The target is SWR1-complex protein 7 from Saccharomycetaceae: MEYKYNVTLLLLQVVLHRQQELAHQDKTLSQISLLREPVVDTAVLERFSAHRVVRLYAPELCGLRLEELQAVVREVFARGLAGSAEDTPVTLITLANHYYRLRVQELELQELPKLKELMESAAGLRT

The starting binder is a nanobody: AVQLQASGGGFVQPGGSLRLSCAASGFTRLISAMGWFRQAPGKEREFVSAIHRSSTSTYYADSVKGRFTISRDNSKNTVYLQMNSLRAEDTATYYCAAKGILMGPSLRTGDFGYWGQGTQVTVSS

Predicted complex (target, then binder):
């Protein structure tokens, strides 16, 4: 349980969906501004904290207060697209894409070798 | 949202000992690990030691293994670095750092999101 790129990706998706709801409810809100400086409210907290992915992979986050979750989102934005060579703006969309790629890389480096080893053992091909 | 205060640096002769302290305040629930980095003049900041917030897992750079011990007092949100058998090459500014709850697994500088002010350690004969 060393790190949780799937949990970070989930958080960004929950926040993004909430911004879409807010922009739908109030047509004067700038979608670009919400993508760059999202509103993290009690709806985000409730949806994130109750999600099965959080309960399975990061149960310690089920009890966050709103202010704590807002600080987590700020830290994710402040870290930005670390490790990217591009001058890409930091938004909910670019962050979500970034953590998606990190999650794929995590699976390729840590989980896929374990699956390959298990498959080789089951087929009697292990040396 | 998280503030780190490091203390305990000083001047010591080779072979001596020092104990560094780092107290965390603010949203300390957001911390998954705390640790120490150091930087000598003209050199890159390097990892020294780290400890996980909820386990006994400890990590050390090879250069300090066996001489330095990291420990934690969760009731005070404080980590300690006991530095024994100090050498001239240990002379540096020591920085306390904390890793956020959703950060990656690496012990690189970029994975630690919260930093304290440095405390100077000088080992000289």
């Amino acid at each position: 349980m060393e790190y949780k790129y799937n949990v970070t990706l989930l958080l960004l998706q929950v926040v993004l969906h909430r911004q879409q709801e807010l922009a739908h409810q109030d047509k004067t809100l700038s979608q670009i501004s919400l993508l760059r400086e999202p509103v993290v409210d009690t709806a985000v907290l409730e949806r994130f904290s109750a999600h099965r992915v959080v309960r399975l992979y990061a149960p310690e986050l089920c009890g966050l207060r709103l202010e704590e979750l807002q600080a987590v989102v700020r830290e994710v934005f402040a870290r930005g697209l670390a490790g990217s060579a591009e001058d890409t703006p930091v938004t909910l969309i670019t962050l979500a894409n970034h953590y998606y790629r990190l999650r794929v890389q995590e699976l390729e480096l840590q989980e896929l070798p374990k699956l390959k080893e298990l498959m080789e053992s089951a087929a009697g091909l292990r040396t | 949202a998280v503030q780190l205060q490091a203390s305990g640096g000083g001047f010591v002769q080779p072979g001596g000992s020092l104990r560094l302290s780092c107290a965390a305040s603010g949203f300390t629930r957001l911390i998954s690990a705390m640790g120490w980095f150091r930087q000598a003049p003209g050199k890159e900041r390097e990892f020294v030691s780290a400890i996980h917030r909820s386990s006994t897992s400890t990590y050390y750079a090879d250069s300090v293994k066996g001489r330095f011990t990291i420990s934690r007092d969760n009731s005070k949100n404080t980590v300690y670095l006991q530095m024994n058998s100090l050498r001239a090459e240990d002379t540096a500014t020591y920085y306390c750092a904390a890793k956020g709850i959703l950060m990656g697994p690496s012990l690189r500088t970029g994975d630690f999101g919260y930093w304290g002010q440095g405390t100077q350690v000088t080992v000289s004969s």

The site is mostly helical. The target's Val7, Leu61, Val72 and Val76 offer hydrophobic surface, accompanied by Glu67, Glu68, Glu75, Arg79 and an N-terminal loop carrying Glu2 and Tyr3. The nanobody meets it with two loops: CDR1, through Phe27, Arg29 and Leu30, and CDR3, through several residues between Ile101 and Tyr114. Numbering is sequential along each chain and follows no antibody scheme.

All structures and binding outcomes here are computed, and none has been measured. Each round makes its replacements in the nanobody, starting from the best design so far.

Round 1 tries Asp111→Arg in CDR3, where the aspartate forms a salt bridge with the target's Arg79. The variant is predicted to bind far better and is carried forward. Arg111 now puts a positive charge near Arg79, which hardly explains the gain. Elsewhere, the nanobody's Ile101 and Leu102 gain backbone hydrogen bonds to the target's Lys4, while some packing is lost. The loop may settle better, or the largely acidic site may prefer a more positive partner.

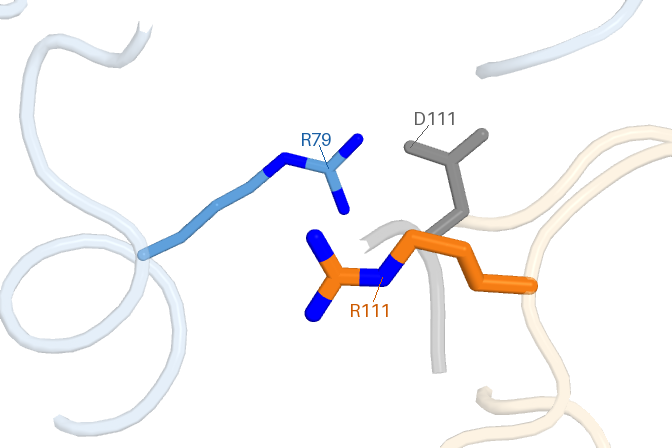
Asp111→Arg beside the target's Arg79, with the old side chain in gray, the new one in orange and the target in blue. Only one of the repeated predictions is pictured each time, with dashes for its possible hydrogen bonds; the text counts only contacts that most of the models share.

In round 2, Tyr114→Gly removes a CDR3 side chain that hydrogen-bonds to the target's Glu75. This is predicted to be beneficial, and the glycine is kept. It makes no stable contact, and the nanobody's Thr109 also loses a hydrogen bond to the target's Glu2, so the contacts leave the gain unexplained.

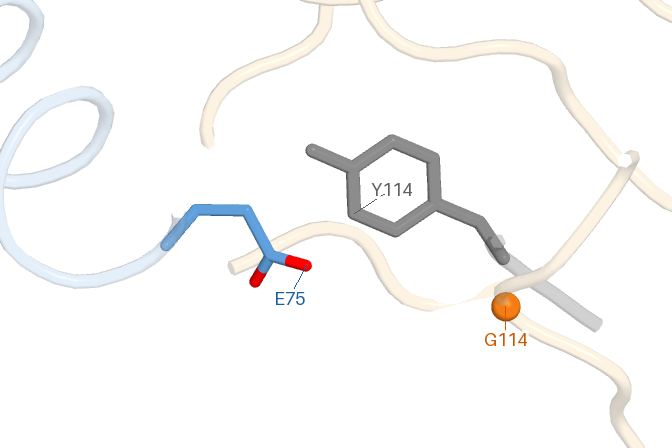
Tyr114→Gly beside the target's Glu75.

Round 3 combines His52→Arg/Gly100→Ala, in CDR2 and CDR3 respectively. Neither original residue touches the target consistently. The pair is predicted to bind far worse and is dropped. The model cannot place this nanobody reliably, and either replacement could be responsible.

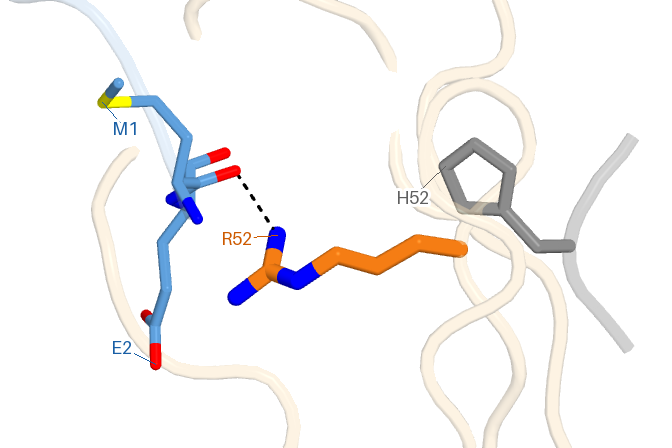
His52→Arg with the target's Met1 and Glu2.

Round 4 makes Met103→Ile/Arg108→Ser in CDR3. Met103 rests against the target's Tyr3 and hydrogen-bonds through its backbone to Lys4, while Arg108 has no lasting contact. The variant is predicted to bind better, and both replacements are kept. The nanobody shifts, bringing Ile103 against the target's Glu75, Val76 and Arg79, and Ile101 against Tyr3 and Val72. Ser108 stays clear. The new packing is a plausible reason, though the two replacements cannot be credited separately.

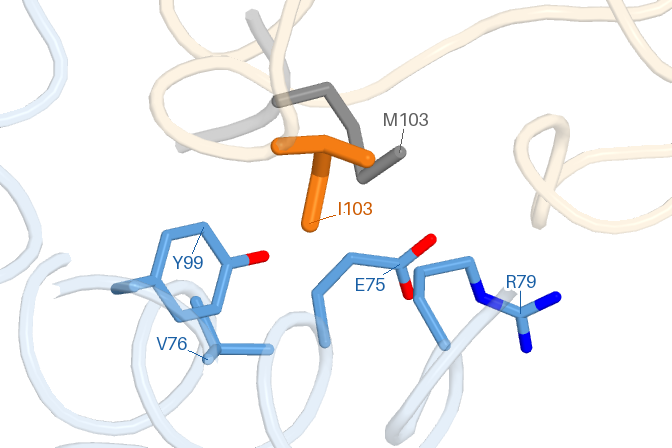
Met103→Ile with the target's Glu75, Val76, Arg79 and Tyr99, the old binder overlaid on the new pose.

Round 5 tries Ile103→Leu, moving the branch point of the side chain that lies against the target's Glu75, Val76 and Arg79. The replacement is predicted to be roughly neutral, so isoleucine stays. Leucine touches the same three residues, suggesting that either shape fits, although the nanobody's Arg111 and Phe112 lose contacts with Arg79.

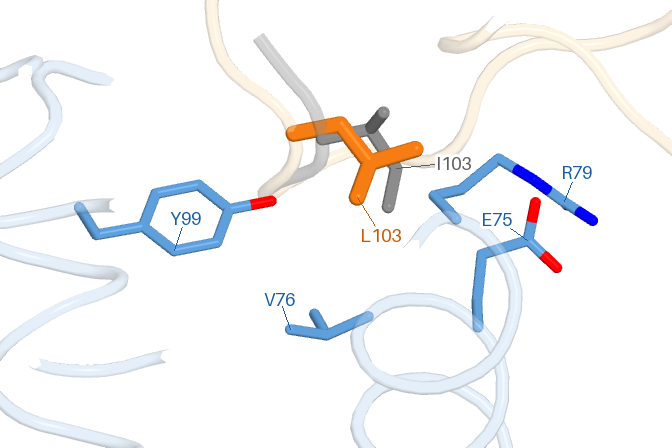
Ile103→Leu with the target's Glu75, Val76, Arg79 and Tyr99.

Round 6 pairs Arg29→Asn/Ile103→Phe. In CDR1, Arg29 forms a salt bridge with the target's Glu68, hydrogen-bonds to the Gly63 backbone and leans on Leu64. Ile103 still covers the patch around Val76. The pair is predicted to be deleterious and is set aside. In a shifted pose, Asn29 makes only a hydrogen bond to Glu68, while Phe103 meets Tyr3, Lys4 and Arg79 but misses Val76. Either the lost charge pairing or the bulkier ring could account for the drop.

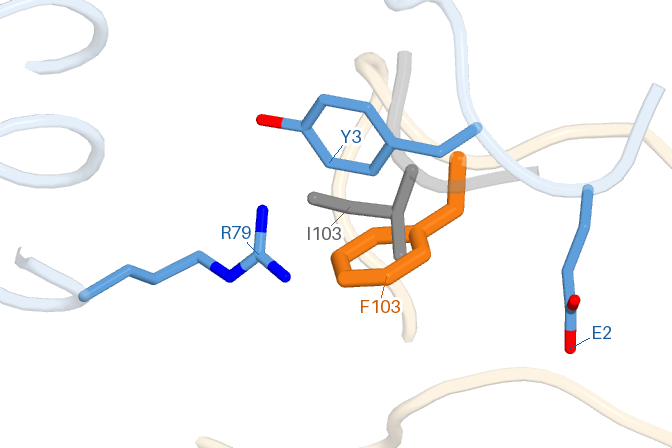
Ile103→Phe with the target's Glu2, Tyr3 and Arg79, the old binder overlaid on the new pose.

Round 7 makes Ile103→Leu/Gly114→Tyr. Beforehand, Ile103 touches the target's Glu75, Val76 and Arg79, and Gly114 has no regular partner. This variant is predicted to bind better and becomes the best design so far. Leu103 sits against Val76 and Arg79 and adds a backbone hydrogen bond to the target's Glu2, while Tyr114 lies against Glu75. Since leucine alone is neutral in round 5, the tyrosine appears to help here. Its removal helps in round 2, so its value probably depends on the surrounding loop and pose.

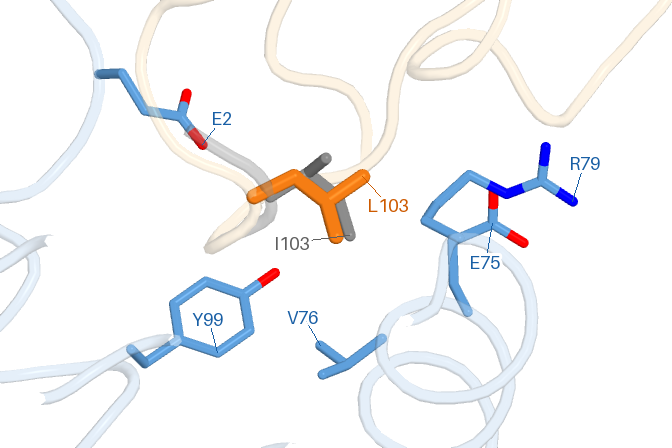
Ile103→Leu with the target's Glu2, Glu75, Val76, Arg79 and Tyr99.

In round 8, Ile101→Pro alters a CDR3 residue nestled among the target's Tyr3, Leu61 and Val72. The variant is predicted to bind far worse, and isoleucine stays. Proline reaches only Leu61, and the nanobody's Arg111 loses its hold on Arg79. The small ring probably covers too little hydrophobic surface and may also distort the loop.

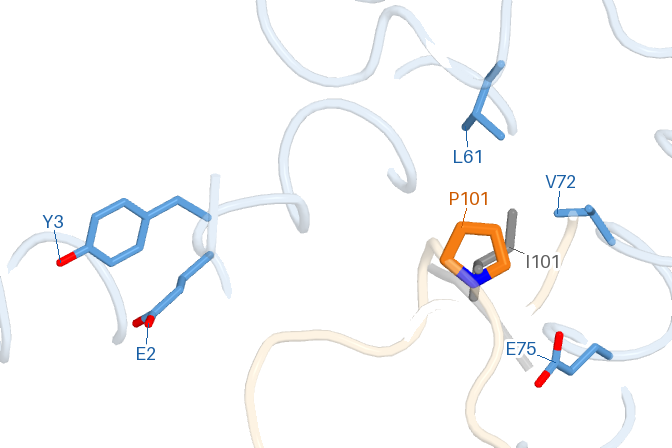
Ile101→Pro with the target's Glu2, Tyr3, Leu61, Val72 and Glu75.

Round 9 tries Leu103→Phe, where leucine contacts the target's Glu2, Val76 and Arg79. It is predicted to be strongly deleterious and is dropped. Phenylalanine lies against Glu75 and Arg79, again missing Val76. As in round 6, Ile101 loses the target's Tyr3 and Val72, and Leu102 loses Val7. The ring seems too bulky to fit without lifting its neighbors.

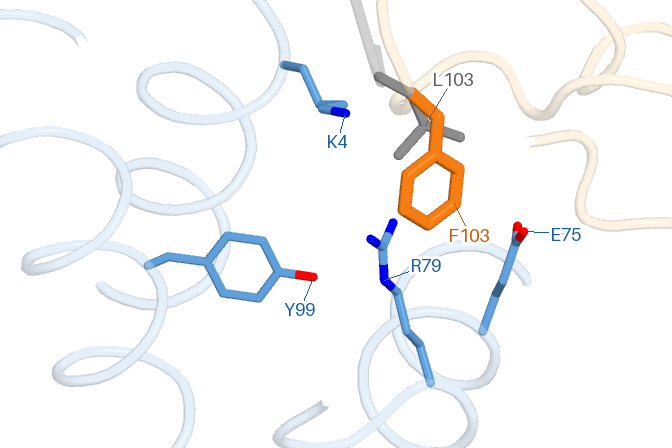
Leu103→Phe with the target's Lys4, Glu75, Arg79 and Tyr99, the old binder overlaid on the new pose.

Round 10 combines Ser32→Ala/Gly113→Ala. Ser32, in CDR1, hydrogen-bonds to the target's Glu2, and Gly113, in CDR3, just grazes Glu75 and Arg79. The pair is predicted to bind far worse and is discarded. No dependable pose emerges. Alanine lacks serine's hydroxyl and glycine's backbone freedom, and either loss could matter.

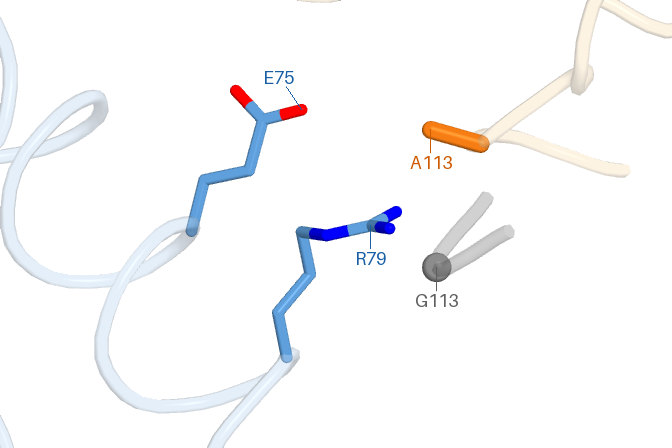
Gly113→Ala with the target's Glu75 and Arg79.

Round 11 makes Arg111→Asp. By now, the arginine lies along the target's Arg79 and hydrogen-bonds to its backbone. The reversal is predicted to be strongly deleterious, so arginine stays. Aspartate restores the salt bridge, and the nanobody's Gly100 and Tyr114 gain hydrogen bonds to Glu75. These apparently count for less than arginine's long reach or its positive charge near an acidic site.

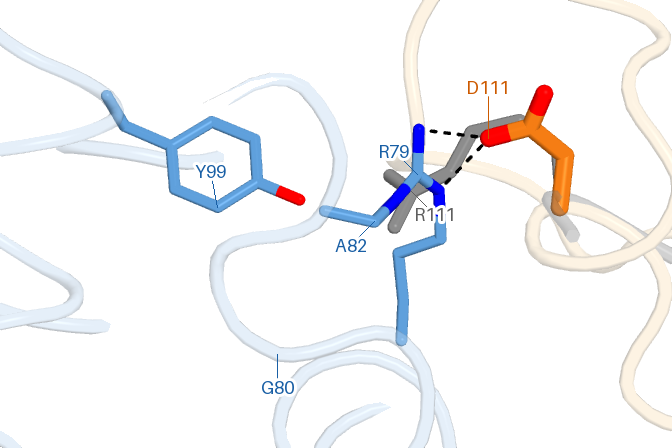
Arg111→Asp with the target's Arg79, Gly80, Ala82 and Tyr99.

Round 12 tries Arg111→Tyr/Gly113→Lys, replacing the arginine bonded to the target's Arg79 backbone and the glycine that brushes Glu75 and Arg79. The variant is predicted to bind far worse and is not kept. Tyr111 touches Arg79 without the hydrogen bond, and Lys113 rests on Glu75. The missing bond or crowding at position 113 could be the cause.

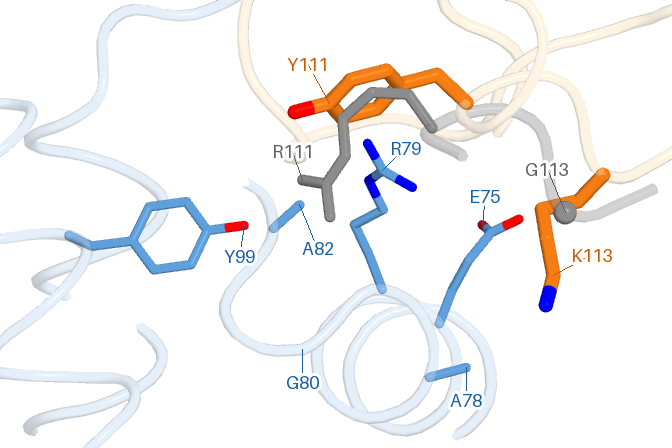
Arg111→Tyr/Gly113→Lys with the target's Glu75, Ala78, Arg79, Gly80, Ala82 and Tyr99.

In round 13, Gly100→Arg changes a CDR3 residue that only skims the target's Glu2. This is predicted to be strongly deleterious, and glycine stays. The model finds no convincing placement for the variant. Possibly the loop has no room for a side chain here, or needs glycine's flexibility.

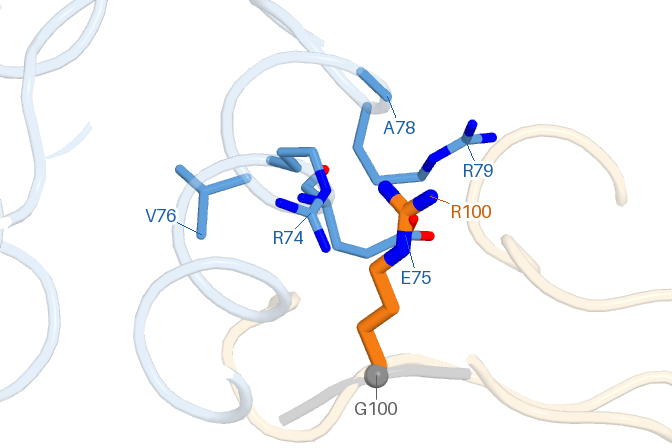
Gly100→Arg with the target's Arg74, Glu75, Val76, Ala78 and Arg79, the variant overlaid on the earlier design's pose.

Round 14 makes Arg53→Leu in CDR2, where the arginine has no persistent contact with the target. The variant is predicted to bind far worse and is dropped. Leucine makes no stable contact either, so direct contacts do not explain the result.

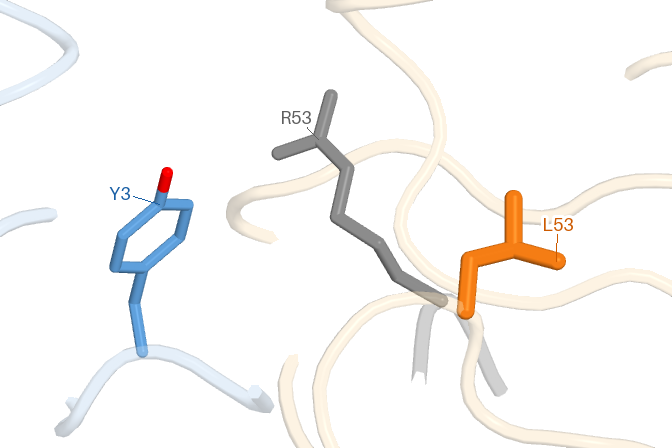
Arg53→Leu with the target's Tyr3.

Round 15 pairs Arg111→Leu/Gly113→Ala, again changing the arginine that holds the target's Arg79 and the glycine beside Glu75 and Arg79. The pair is predicted to bind far worse and is set aside. Leu111 lies against Arg79, but its side chain cannot form a hydrogen bond, and Ala113 makes only glancing contact. Losing the arginine, stiffening the loop or both may be responsible.

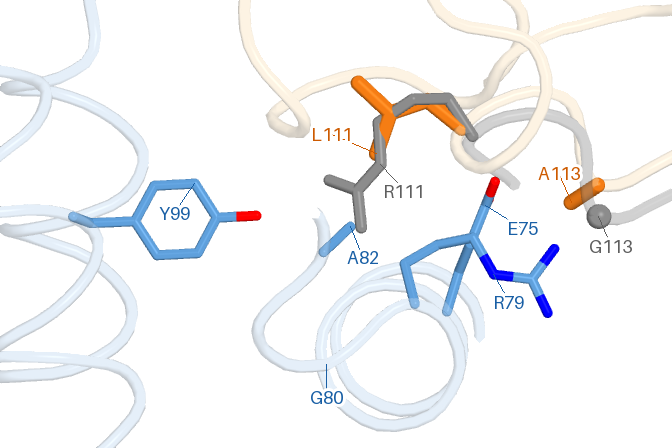
Arg111→Leu/Gly113→Ala with the target's Glu75, Arg79, Gly80, Ala82 and Tyr99.

The best design overall comes from round 7. It differs from the start by Met103→Leu/Arg108→Ser/Asp111→Arg and is predicted to bind far better than the starting nanobody.

Its sequence is: AVQLQASGGGFVQPGGSLRLSCAASGFTRLISAMGWFRQAPGKEREFVSAIHRSSTSTYYADSVKGRFTISRDNSKNTVYLQMNSLRAEDTATYYCAAKGILLGPSLSTGRFGYWGQGTQVTVSS

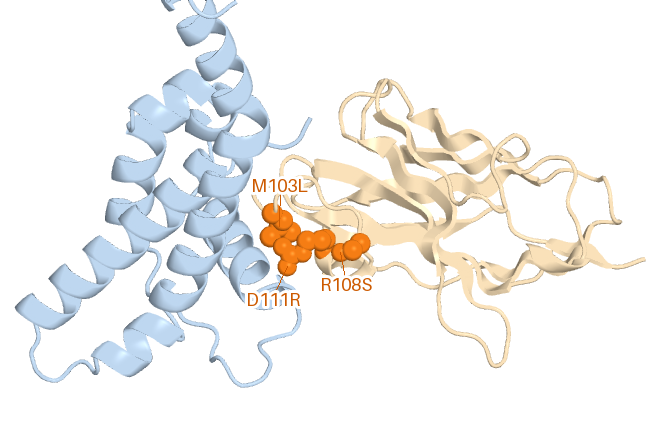
The whole final complex, with the target in pale blue, the binder in pale orange and the side chains that differ from the start as orange spheres.

For this target, the predictions favor an aliphatic stretch in the binder's CDR3. Ile101 and Leu102 together cover the target's Tyr3, Val7, Leu61 and Val72, and leucine or isoleucine at 103 reaches Val76. At 111, they prefer an arginine that reaches the Arg79 backbone over an aspartate that pairs with its charge. Tyr114 against the target's Glu75 helps only in some contexts. In CDR1, Phe27 and Leu30 supply packing around the target's Glu68, Arg29 forms a salt bridge with it, and Ser32 hydrogen-bonds to Glu2, though none of these four is tested alone.

The predictions argue against proline at 101, phenylalanine at 103, aspartate at 111 and leucine in place of Arg53. They also favor keeping the binder's Gly100 and Gly113. Every variant that changes either is predicted to bind far worse, although Gly113 is only ever replaced alongside another residue.